# Binding the strand, loop and helix of a Roadblock/LAMTOR2 domain

The surface this antibody Fv covers runs along a strand, through an exposed loop and onto a helix that begins with two basic residues. It belongs to a Roadblock/LAMTOR2 domain-containing protein from Flavobacterium. All structures and binding effects here are computed, not measured in a laboratory.

Target sequence: MLQQIIENTGIESALLFDANSNVIDSYNMDTPKRIAAMSNTIFEMCKGLTEDLKENNLNQIIIKGEALLIIGNKINNDKYLVSITKDITKLGLLLKVVDNLSNELI

Starting antibody: VH: QVQLVQSGAEVKKPGASVKVSCKASGYTFTSYSMHWVRQAPGQGLEWMGRIHPVKGTTKYAPRLQDRVTMTRDTSTSTVYMELSSLRSEDTAVYYCARFDDKEIILDYWGQGTTVTVSS VL: DVVMTQSPLSLPVTLGQPASISCKSSQSLSVNGKYTGLNWFQQRPGQSPRRLIYEVSNRASGVPDRFSGSGSGTDFTLKISRVEAEDVGVYYCMQSVQLPFTFGQGTRLEIK

Predicted starting complex, target first:
């Protein structure tokens, strides 16, 4: 499923998982359950922060390193998408791609 | 029925190379990575590396990365493992095994290929 | 690398009696309390390994319910409630938390 949707998008790796860190689908990942578990923890912490700041609608997180870009999207209450690319120069394009993918995965 | 069928037994001299094939059937080949695990006589299991079939990307065990090469042919649903500069310690049964990214386990294994390295 | 240590390495068992195999890891296999990547494989004489237990305690399809897994953190156990003749073979634990995946040394189960 993910392979067909993200083909030709510039996304190198992707992971679809639920709120219990169960892997629904993955593409080009060595340890998808580990990444799902770590990503769920990150989402939980970010949700706590935004709630403390009176925002209850956390939808997206962006992690930008020197050589890696990770975009996490909350699809719904029980479905999350993490998308990874090594092309950090195309954040704007990648955000648009990931938003379109998130809408297809609802 | 998922099935992984490997090439036949090989006898090699030290310093030679061996290439073992693993043909997959009964599932969508490109949806699962393929891993290689070997077992020396009377010994346990050693993970060698894996290949993702879509882009052919690989990850190898550090002890072997200078000598192992994994490739695939999506048109024949076949993966290959090549080990070069063979030593007597490389005598083993070599297995391909499919990785299930939902259960996080090597769920189906090939029948094994015996490689004997003798002088 | 994560070192996996099994005990005993040799396990003679009387038919119909229980068997227990220990597997210990050099570091926790728990990922933030959400996932524990410990698996068990069975290798019958002359055969390829086959999946037995995944994620500590889940039996793979086709595995009899006399097999059960338990444990957490670094300490794990495979139990066979009543050993049958077909259970003869070598049992391996494996961690699937990080590459390289690593196996225990194996426990050879034999009928005495």
């Amino acid at each position: 499923m993910l392979q067909q949707i993200i083909e030709n998008t510039g996304i190198e790796s992707a992971l679809l998982f639920d709120a219990n860190s169960n892997v629904i689908d993955s593409y080009n990942m060595d340890t998808p359950k580990r990444i799902a578990a770590m990503s769920n923890t990150i989402f939980e912490m970010c949700k706590g922060l935004t709630e403390d700041l009176k925002e209850n609608n956390l939808n997206q997180i962006i992690i930008k390193g020197e050589a890696l870009l990770i975009i996490g999207n909350k699809i719904n209450n029980d479905k999350y998408l993490v998308s990874i690319t090594k092309d950090i120069t195309k954040l704007g394009l990648l955000l648009k791609v990931v938003d379109n993918l998130s809408n297809e995965l609802i | 029925q998922v099935q992984l069928v490997q090439s036949g037994a090989e006898v090699k001299k030290p310093g030679a190379s061996v290439k073992v094939s693993c043909k997959a059937s009964g599932y969508t080949f490109t949806s699962y990575s393929m891993h290689w695990v070997r077992q020396a006589p009377g010994q346990g299991l050693e993970w060698m590396g894996r290949i993702h079939p879509v882009k052919g990307t690989t990850k190898y065990a550090p002890r072997l990365q200078d000598r192992v090469t994994m490739t695939r042919d999506t048109s024949t649903s076949t993966v290959y493992m090549e080990l070069s500069s063979l030593r007597s310690e490389d005598t083993a049964v070599y297995y391909c095994a499919r990785f299930d990214d939902k259960e996080i386990i090597l769920d189906y294994w090939g029948q094994g290929t015996t490689v004997t390295v003798s002088s | 690398d994560v070192v996996m240590t099994q005990s005993p390495l040799s396990l003679p068992v009387t038919l119909g009696q229980p068997a227990s195999i220990s597997c210990k890891s050099s570091q926790s296999l728990s990922v933030n309390g959400k996932y524990t990547g410990l698996n068990w494989f069975q290798q019958r004489p002359g055969q390829s390994p086959r999946r037995l237990i995944y994620e500590v305690s889940n039996r793979a399809s086709g595995v009899p319910d006399r097999f059960s897994g338990s444990g957490s953190g670094t300490d794990f156990t495979l139990k066979i409630s009543r050993v049958e003749a077909e259970d003869v073979g070598v049992y391996y634990c494996m961690q699937s938390v990080q590459l390289p995946f690593t196996f225990g040394q194996g426990t050879r189960l034999e009928i005495k």

Numbering is sequential along each chain rather than by an antibody scheme. Each variant is built on, and compared with, the best design so far, called the template.

## The central loop and its neighbouring helix

Does valine in place of heavy-chain His52, which rests against target Asn28, loosen the antibody's hold? Yes, the predicted hold is far weaker, and no reliable binding arrangement emerges. A short, branched side chain probably cannot cover the loop as a flat ring does.

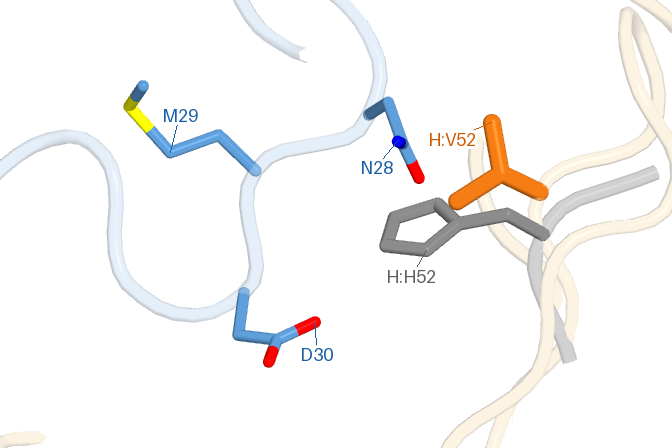
Valine in place of heavy-chain His52, with the old side chain gray, the new one orange and target Asn28, Met29 and Asp30 blue. Here and below, any dashes link polar atoms that lie close in one sampled model; some don't hold up in repeat predictions, and the text doesn't count them.

Heavy-chain Ile104 leans on target Lys33, and light-chain Asn32 hydrogen-bonds to target Thr41. Do proline in place of Ile104 and arginine in place of Asn32 make the antibody stick better? Yes, predicted binding improves, and this variant becomes the template.

The proline keeps the Lys33 contact, while the arginine lies along target Met38 and Thr41. Elsewhere, heavy-chain His52 gains packing and a hydrogen bond to the backbone at target Met29, and heavy-chain Lys59 forms a salt bridge with target Asp30. Target Asp25 loses both its salt bridge to heavy-chain Lys102 and its unfavorable closeness to heavy-chain Asp101, and heavy-chain Phe99 leaves target Pro32. The antibody seems to settle differently, but neither mutation can be credited alone.

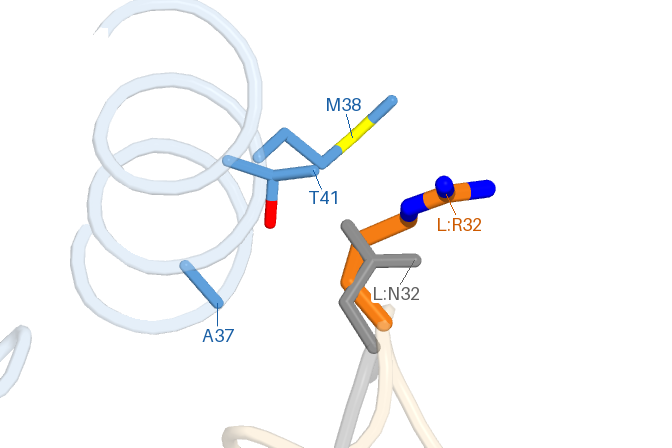
Arginine in place of light-chain Asn32, beside target Ala37, Met38 and Thr41.

Heavy-chain Lys55 touches target Tyr27, and light-chain Tyr35 covers target Lys33 and Arg34. How do alanine in place of Lys55 and glutamate in place of Tyr35 affect recognition? Predicted recognition suffers badly, leaving the complex uncertain. Glutamate complements the nearby charges, but both mutations shrink side chains that supply packing, which may matter more.

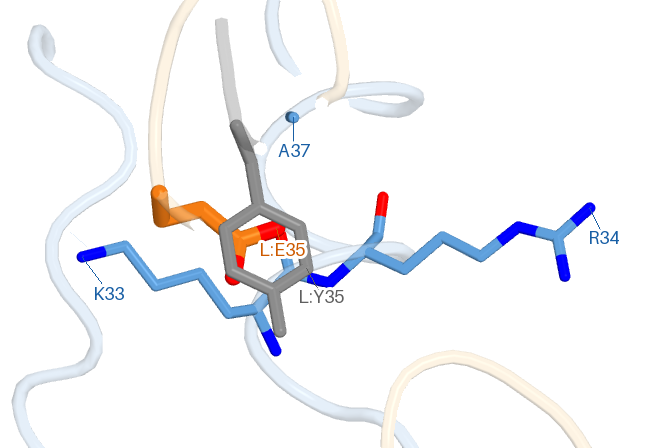
Glutamate in place of light-chain Tyr35, near target Lys33, Arg34 and Ala37.

Light-chain Lys34 stretches over target Ala37, Asn40 and Thr41 to pair with Glu44. What happens with valine in its place, plus leucine in place of heavy-chain Lys55, the neighbour of target Tyr27? Computed binding gets much weaker, with no dependable placement. Valine lacks lysine's reach and charge, though the leucine may share the blame.

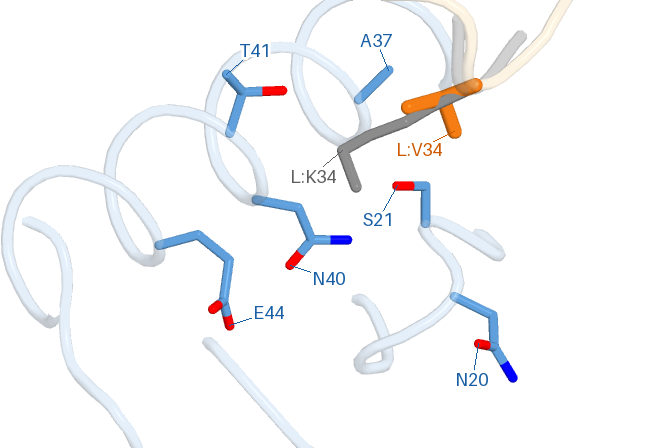
Valine in place of light-chain Lys34, near target Ala37, Asn40, Thr41 and Glu44.

## The CDR3 loops and light-chain CDR1

Heavy-chain Asp101 hydrogen-bonds to target Ser26 and touches Pro32, while light-chain Phe101 only grazes target Asp30 and Thr31. Would isoleucine in place of Asp101 and methionine in place of Phe101 mature affinity? No, predicted affinity erodes sharply, and the new contacts cannot be assigned. Isoleucine's inability to form that side-chain hydrogen bond is one plausible cause.

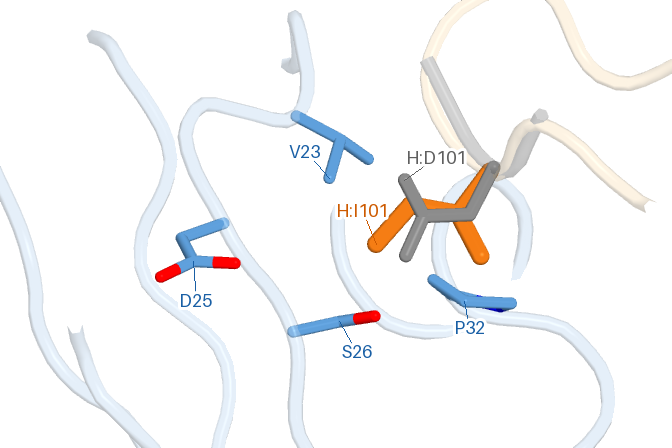
Isoleucine in place of heavy-chain Asp101, laid onto the template's pose near target Asp25, Ser26 and Pro32.

Does lysine in place of light-chain Leu99, which sits against target Asp30, reduce the hold? Yes, the modelled hold is reduced. No trustworthy structure shows a new salt bridge, and leucine's nonpolar shape may simply fit better here, even beside an acid.

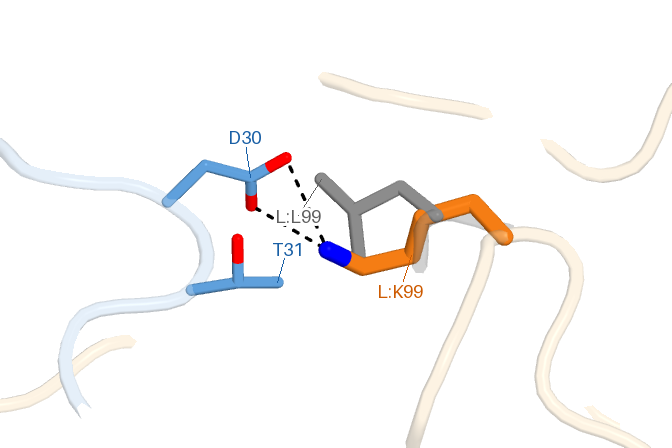
Lysine in place of light-chain Leu99, beside target Asp30 and Thr31.

Does methionine in place of light-chain Lys34, the salt-bridge partner of target Glu44, help the antibody stick? No, predicted binding is worse, and the docking is unsettled. Methionine keeps much of lysine's length, so this single mutation suggests that the charged tip matters.

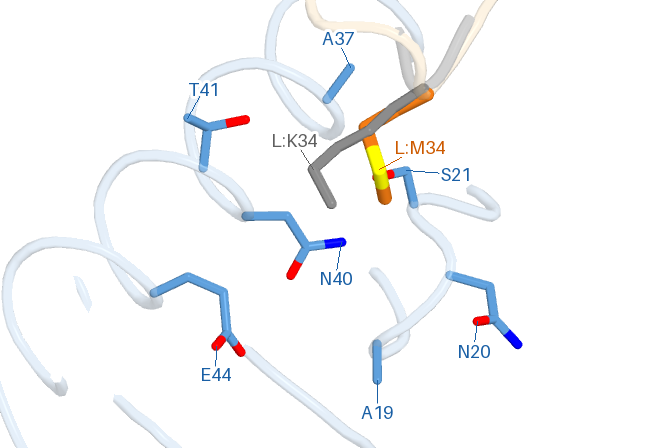
Methionine in place of light-chain Lys34, near target Ala37, Asn40, Thr41 and Glu44.

Heavy-chain Lys102 lies against target Val23 and Ile24. What does glutamate in its place do to recognition? Computed recognition suffers, with no clear bound arrangement. Lysine's long stem and positive charge probably suit a strand that also carries target Asp25.

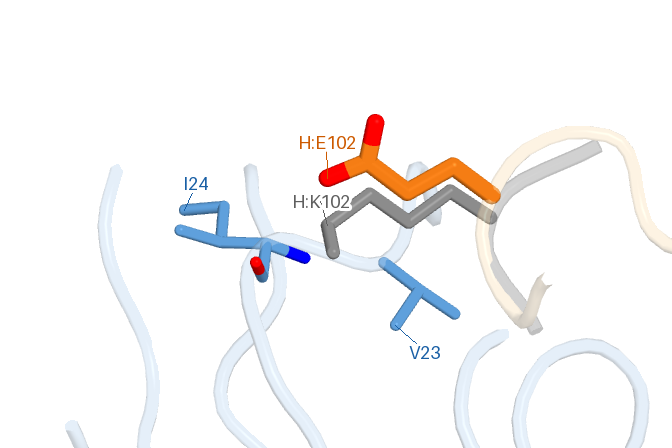
Glutamate in place of heavy-chain Lys102, beside target Val23 and Ile24.

Light-chain Val31 meets target Arg34 and Ala37, and light-chain Arg32 meets target Met38 and Thr41. What happens with glutamine in place of Val31 and serine in place of Arg32? Predicted binding falls steeply, and the antibody finds no convincing position. Losing a nonpolar contact and a long side chain together may strip packing from the helix.

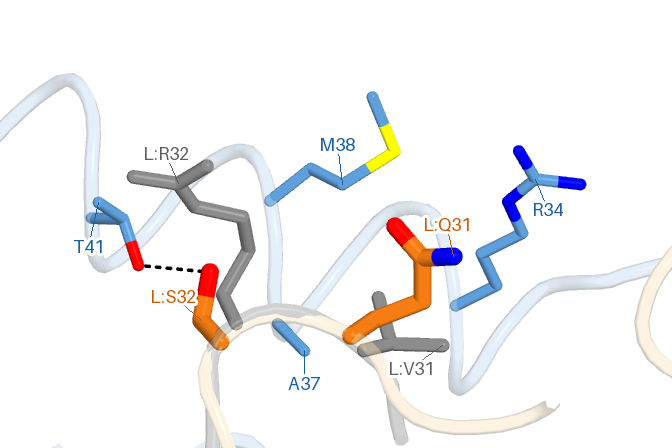
Glutamine and serine in place of light-chain Val31 and Arg32, near target Arg34, Ala37, Met38 and Thr41.

## Where the strand enters the loop

Heavy-chain His52 touches target Asn28 and Met29, bonding to the latter's backbone, and heavy-chain Lys55 touches target Tyr27. Would threonine in place of His52 and tryptophan in place of Lys55 count as affinity maturation? No, expected affinity is far lower, with no reliable contacts to inspect. Like valine earlier, threonine removes the ring, although tryptophan's bulk could also interfere.

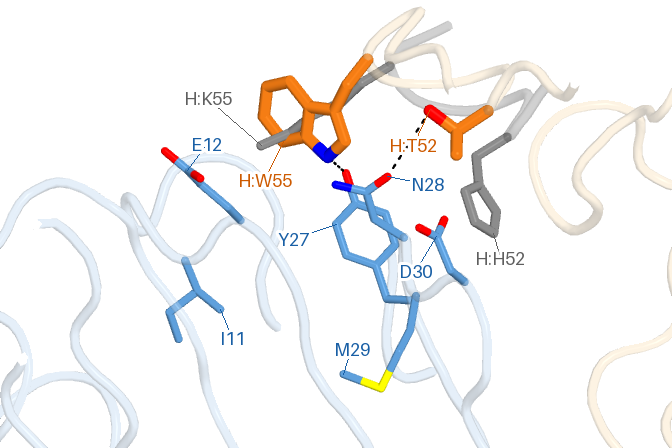
Threonine and tryptophan in place of heavy-chain His52 and Lys55, near target Tyr27, Asn28, Met29 and Asp30.

Heavy-chain Asp101 still engages target Ser26 and Pro32, and light-chain Val31 sits on target Arg34 and Ala37. Do leucine in place of Asp101 and methionine in place of Val31 weaken the hold? Yes, the predicted hold is greatly reduced, and the geometry is uncertain. Both hydrophobic replacements for this aspartate fare poorly, hinting that its polar bond matters, but neither is tested alone.

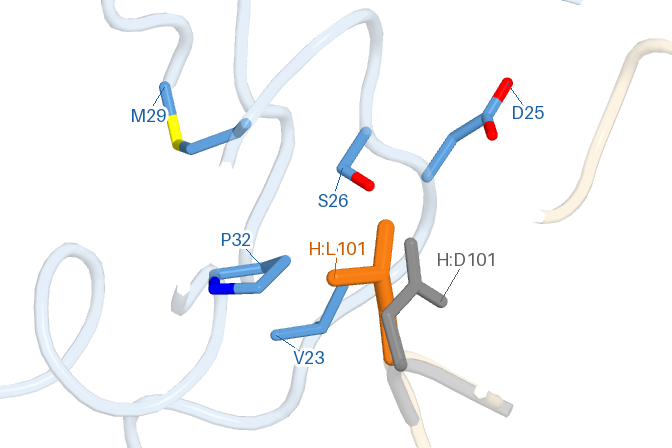
Leucine in place of heavy-chain Asp101, laid onto the template's pose near target Asp25, Ser26, Met29 and Pro32.

Heavy-chain Ser33 makes no lasting target contact, whereas heavy-chain His52 engages target Asn28 and Met29. Do alanine in place of Ser33 and phenylalanine in place of His52 make the antibody stick better? Yes, computed binding improves, and both mutations enter the template.

Phenylalanine gives up histidine's hydrogen bond but spreads across target Asn28, Met29 and Asp30. Heavy-chain Phe99 returns to target Pro32, and heavy-chain Asp101 gains a bond to the backbone of target Ser26 while again nearing the like-charged Asp25. A ring at position 52 seems more useful than a hydrogen bond, though the alanine, still without a steady contact, may help indirectly.

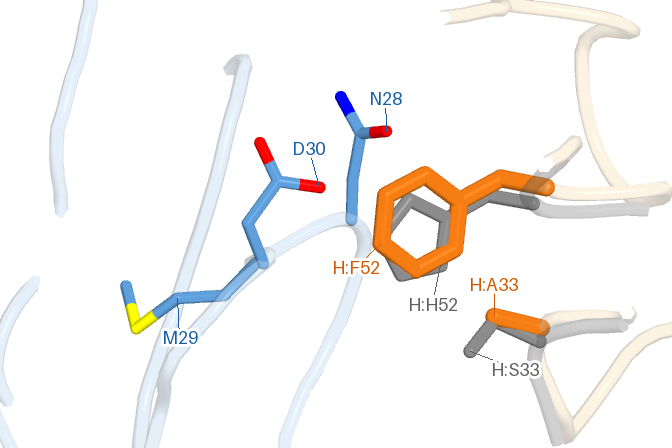
Phenylalanine and alanine in place of heavy-chain His52 and Ser33, with target Asn28, Met29 and Asp30.

## Around the start of the helix

Light-chain Leu99 rests on target Asp30, and light-chain Phe101 brushes target Asp30 and Thr31. How do phenylalanine in place of Leu99 and methionine in place of Phe101 affect recognition? Predicted recognition suffers.

The new ring reaches both target residues, but the methionine holds neither. Heavy-chain Val54 and Lys55 pick up target Asn28 and Tyr27, respectively, while the contacts just gained by heavy-chain Phe99 and Asp101 disappear. Extra contact in one place may come at the cost of shifting heavy-chain CDR3.

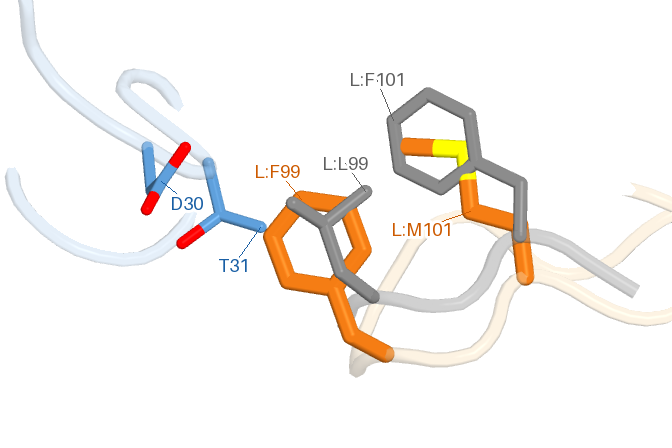
Phenylalanine and methionine in place of light-chain Leu99 and Phe101, beside target Asp30 and Thr31.

What happens with glutamine in place of heavy-chain Pro104, which touches target Lys33? Modelled binding improves, and the glutamine joins the template. It lies against target Thr31 and Lys33 and hydrogen-bonds to the Lys33 backbone, which proline's side chain cannot do. Target Arg34 also trades packing with light-chain Tyr35 for a hydrogen bond with light-chain Gln98. This lone mutation earns the credit, probably because its amide anchors the start of the helix.

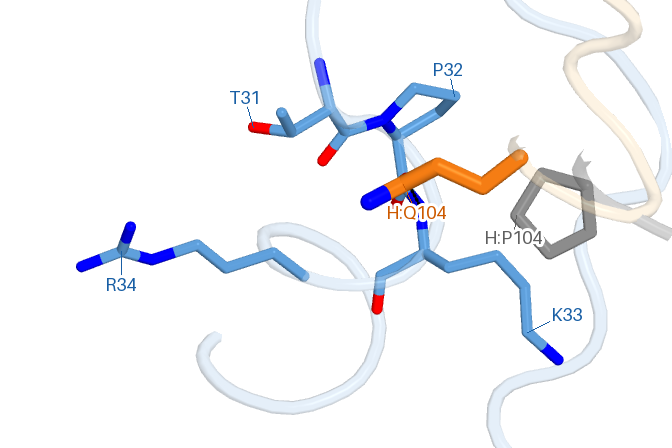
Glutamine in place of heavy-chain Pro104, beside target Thr31, Pro32, Lys33 and Arg34.

Heavy-chain Phe52 covers target Asn28 through Asp30, and light-chain Tyr35 leans on target Lys33. Would asparagine in place of Phe52 and threonine in place of Tyr35 mature affinity? No, predicted affinity drops heavily, and no credible complex emerges. Removing two rings probably costs broad packing surfaces, though their shares cannot be separated.

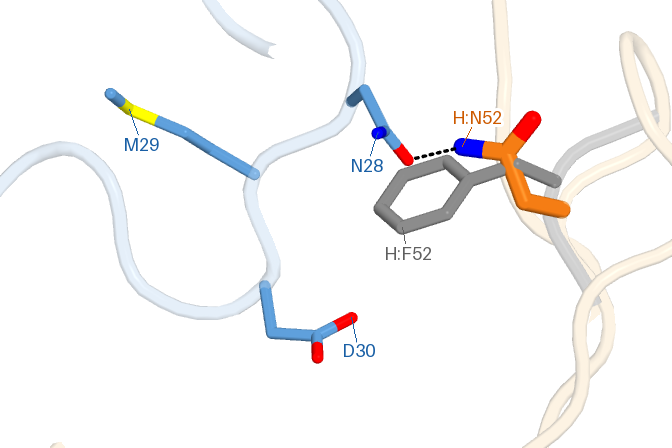
Asparagine in place of heavy-chain Phe52, near target Asn28, Met29 and Asp30.

Heavy-chain Lys59 pairs with target Asp30, and heavy-chain Lys102 lies on target Val23 and Ile24. Do arginine in place of Lys59 and phenylalanine in place of Lys102 reduce the hold? Yes, the computed hold weakens.

Arginine preserves the salt bridge, but phenylalanine only skims target Val23 and Lys33. Heavy-chain Phe99 loses target Pro32, and heavy-chain Asp101 moves away from target Asp25 and the Ser26 backbone. This suggests a disturbed CDR3 loop without clearing the arginine of blame.

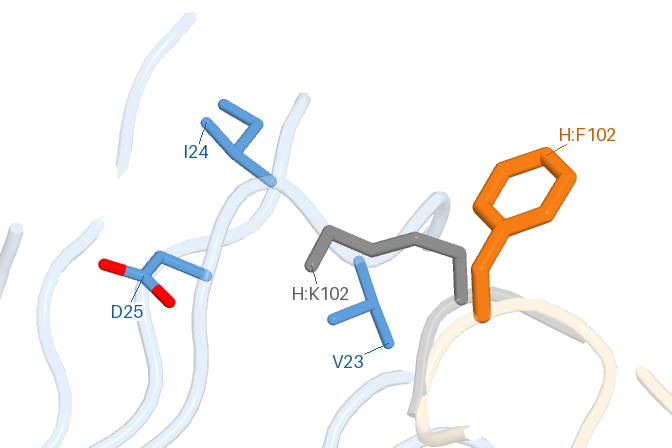
Phenylalanine in place of heavy-chain Lys102, near target Val23, Ile24 and Asp25.

Heavy-chain Gln104 touches target Thr31 and bonds to the Lys33 backbone, while light-chain Gln98 bonds to target Arg34. Do tyrosine in place of Gln104 and leucine in place of Gln98 make the antibody stick better? No, predicted binding is much worse, and its orientation is unresolved. Losing both amides plausibly undoes the hydrogen bonding at the start of the helix.

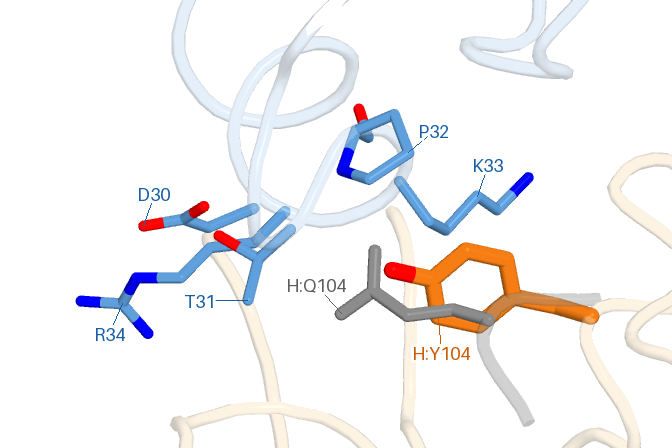
Tyrosine in place of heavy-chain Gln104, near target Asp30 through Arg34.

Target Lys33 packs against light-chain Tyr35 and forms a salt bridge with light-chain Glu55. How does recognition respond to histidine in place of Tyr35 and glutamine in place of Glu55? It is predicted to suffer. Histidine touches target Lys33 and Arg34, but the glutamine scarcely reaches Lys33, and light-chain Gln98 loses its bond to Arg34. The added packing apparently cannot repay the lost polar interactions.

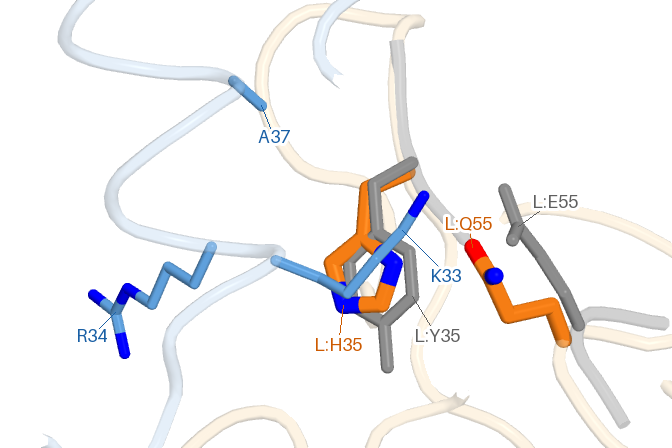
Histidine and glutamine in place of light-chain Tyr35 and Glu55, near target Lys33, Arg34 and Ala37.

## The interface as a whole

The best design carries heavy-chain Ala33, Phe52 and Gln104 with light-chain Arg32, and it is predicted to bind far better than the starting antibody, with a confidently modelled interface.

Final antibody: VH: QVQLVQSGAEVKKPGASVKVSCKASGYTFTSYAMHWVRQAPGQGLEWMGRIFPVKGTTKYAPRLQDRVTMTRDTSTSTVYMELSSLRSEDTAVYYCARFDDKEQILDYWGQGTTVTVSS VL: DVVMTQSPLSLPVTLGQPASISCKSSQSLSVRGKYTGLNWFQQRPGQSPRRLIYEVSNRASGVPDRFSGSGSGTDFTLKISRVEAEDVGVYYCMQSVQLPFTFGQGTRLEIK

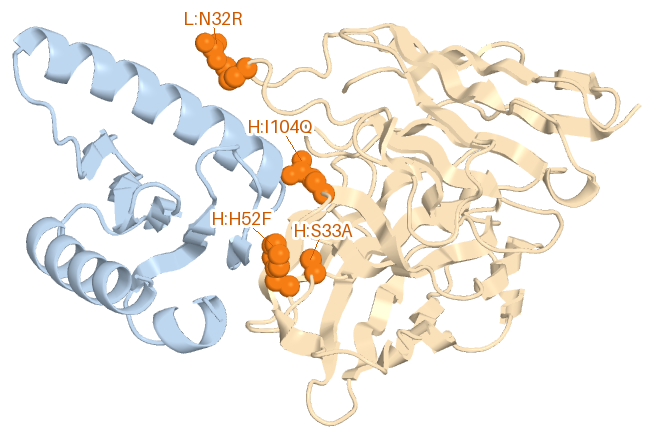
The final complex, with the target pale blue, the antibody pale orange and side chains that differ from the start as orange spheres.

At the target's loop, the predictions favor an aromatic ring at heavy-chain position 52, with positive heavy-chain Arg50 and Lys59 and nonpolar light-chain Leu99 around target Asp30. Along the strand, they favor heavy-chain Asp101 bonding to target Ser26, despite the nearby like charge, and a lysine at heavy-chain position 102.

On the helix, they favor amides at heavy-chain position 104 and light-chain position 98, with light-chain Tyr35 and acidic Glu55 meeting target Lys33. Farther along, compact light-chain Val31 and long, basic light-chain Arg32 and Lys34 supply packing, although the lysine's salt bridge to target Glu44 is not among the final contacts.

The predictions argue against replacing interface rings with small side chains, swapping bonded polar groups for hydrophobic ones, and adding a charge merely because its opposite lies nearby. The evidence is most direct for heavy-chain positions 52, 102 and 104 and light-chain positions 34 and 99, where single mutations isolate the effect.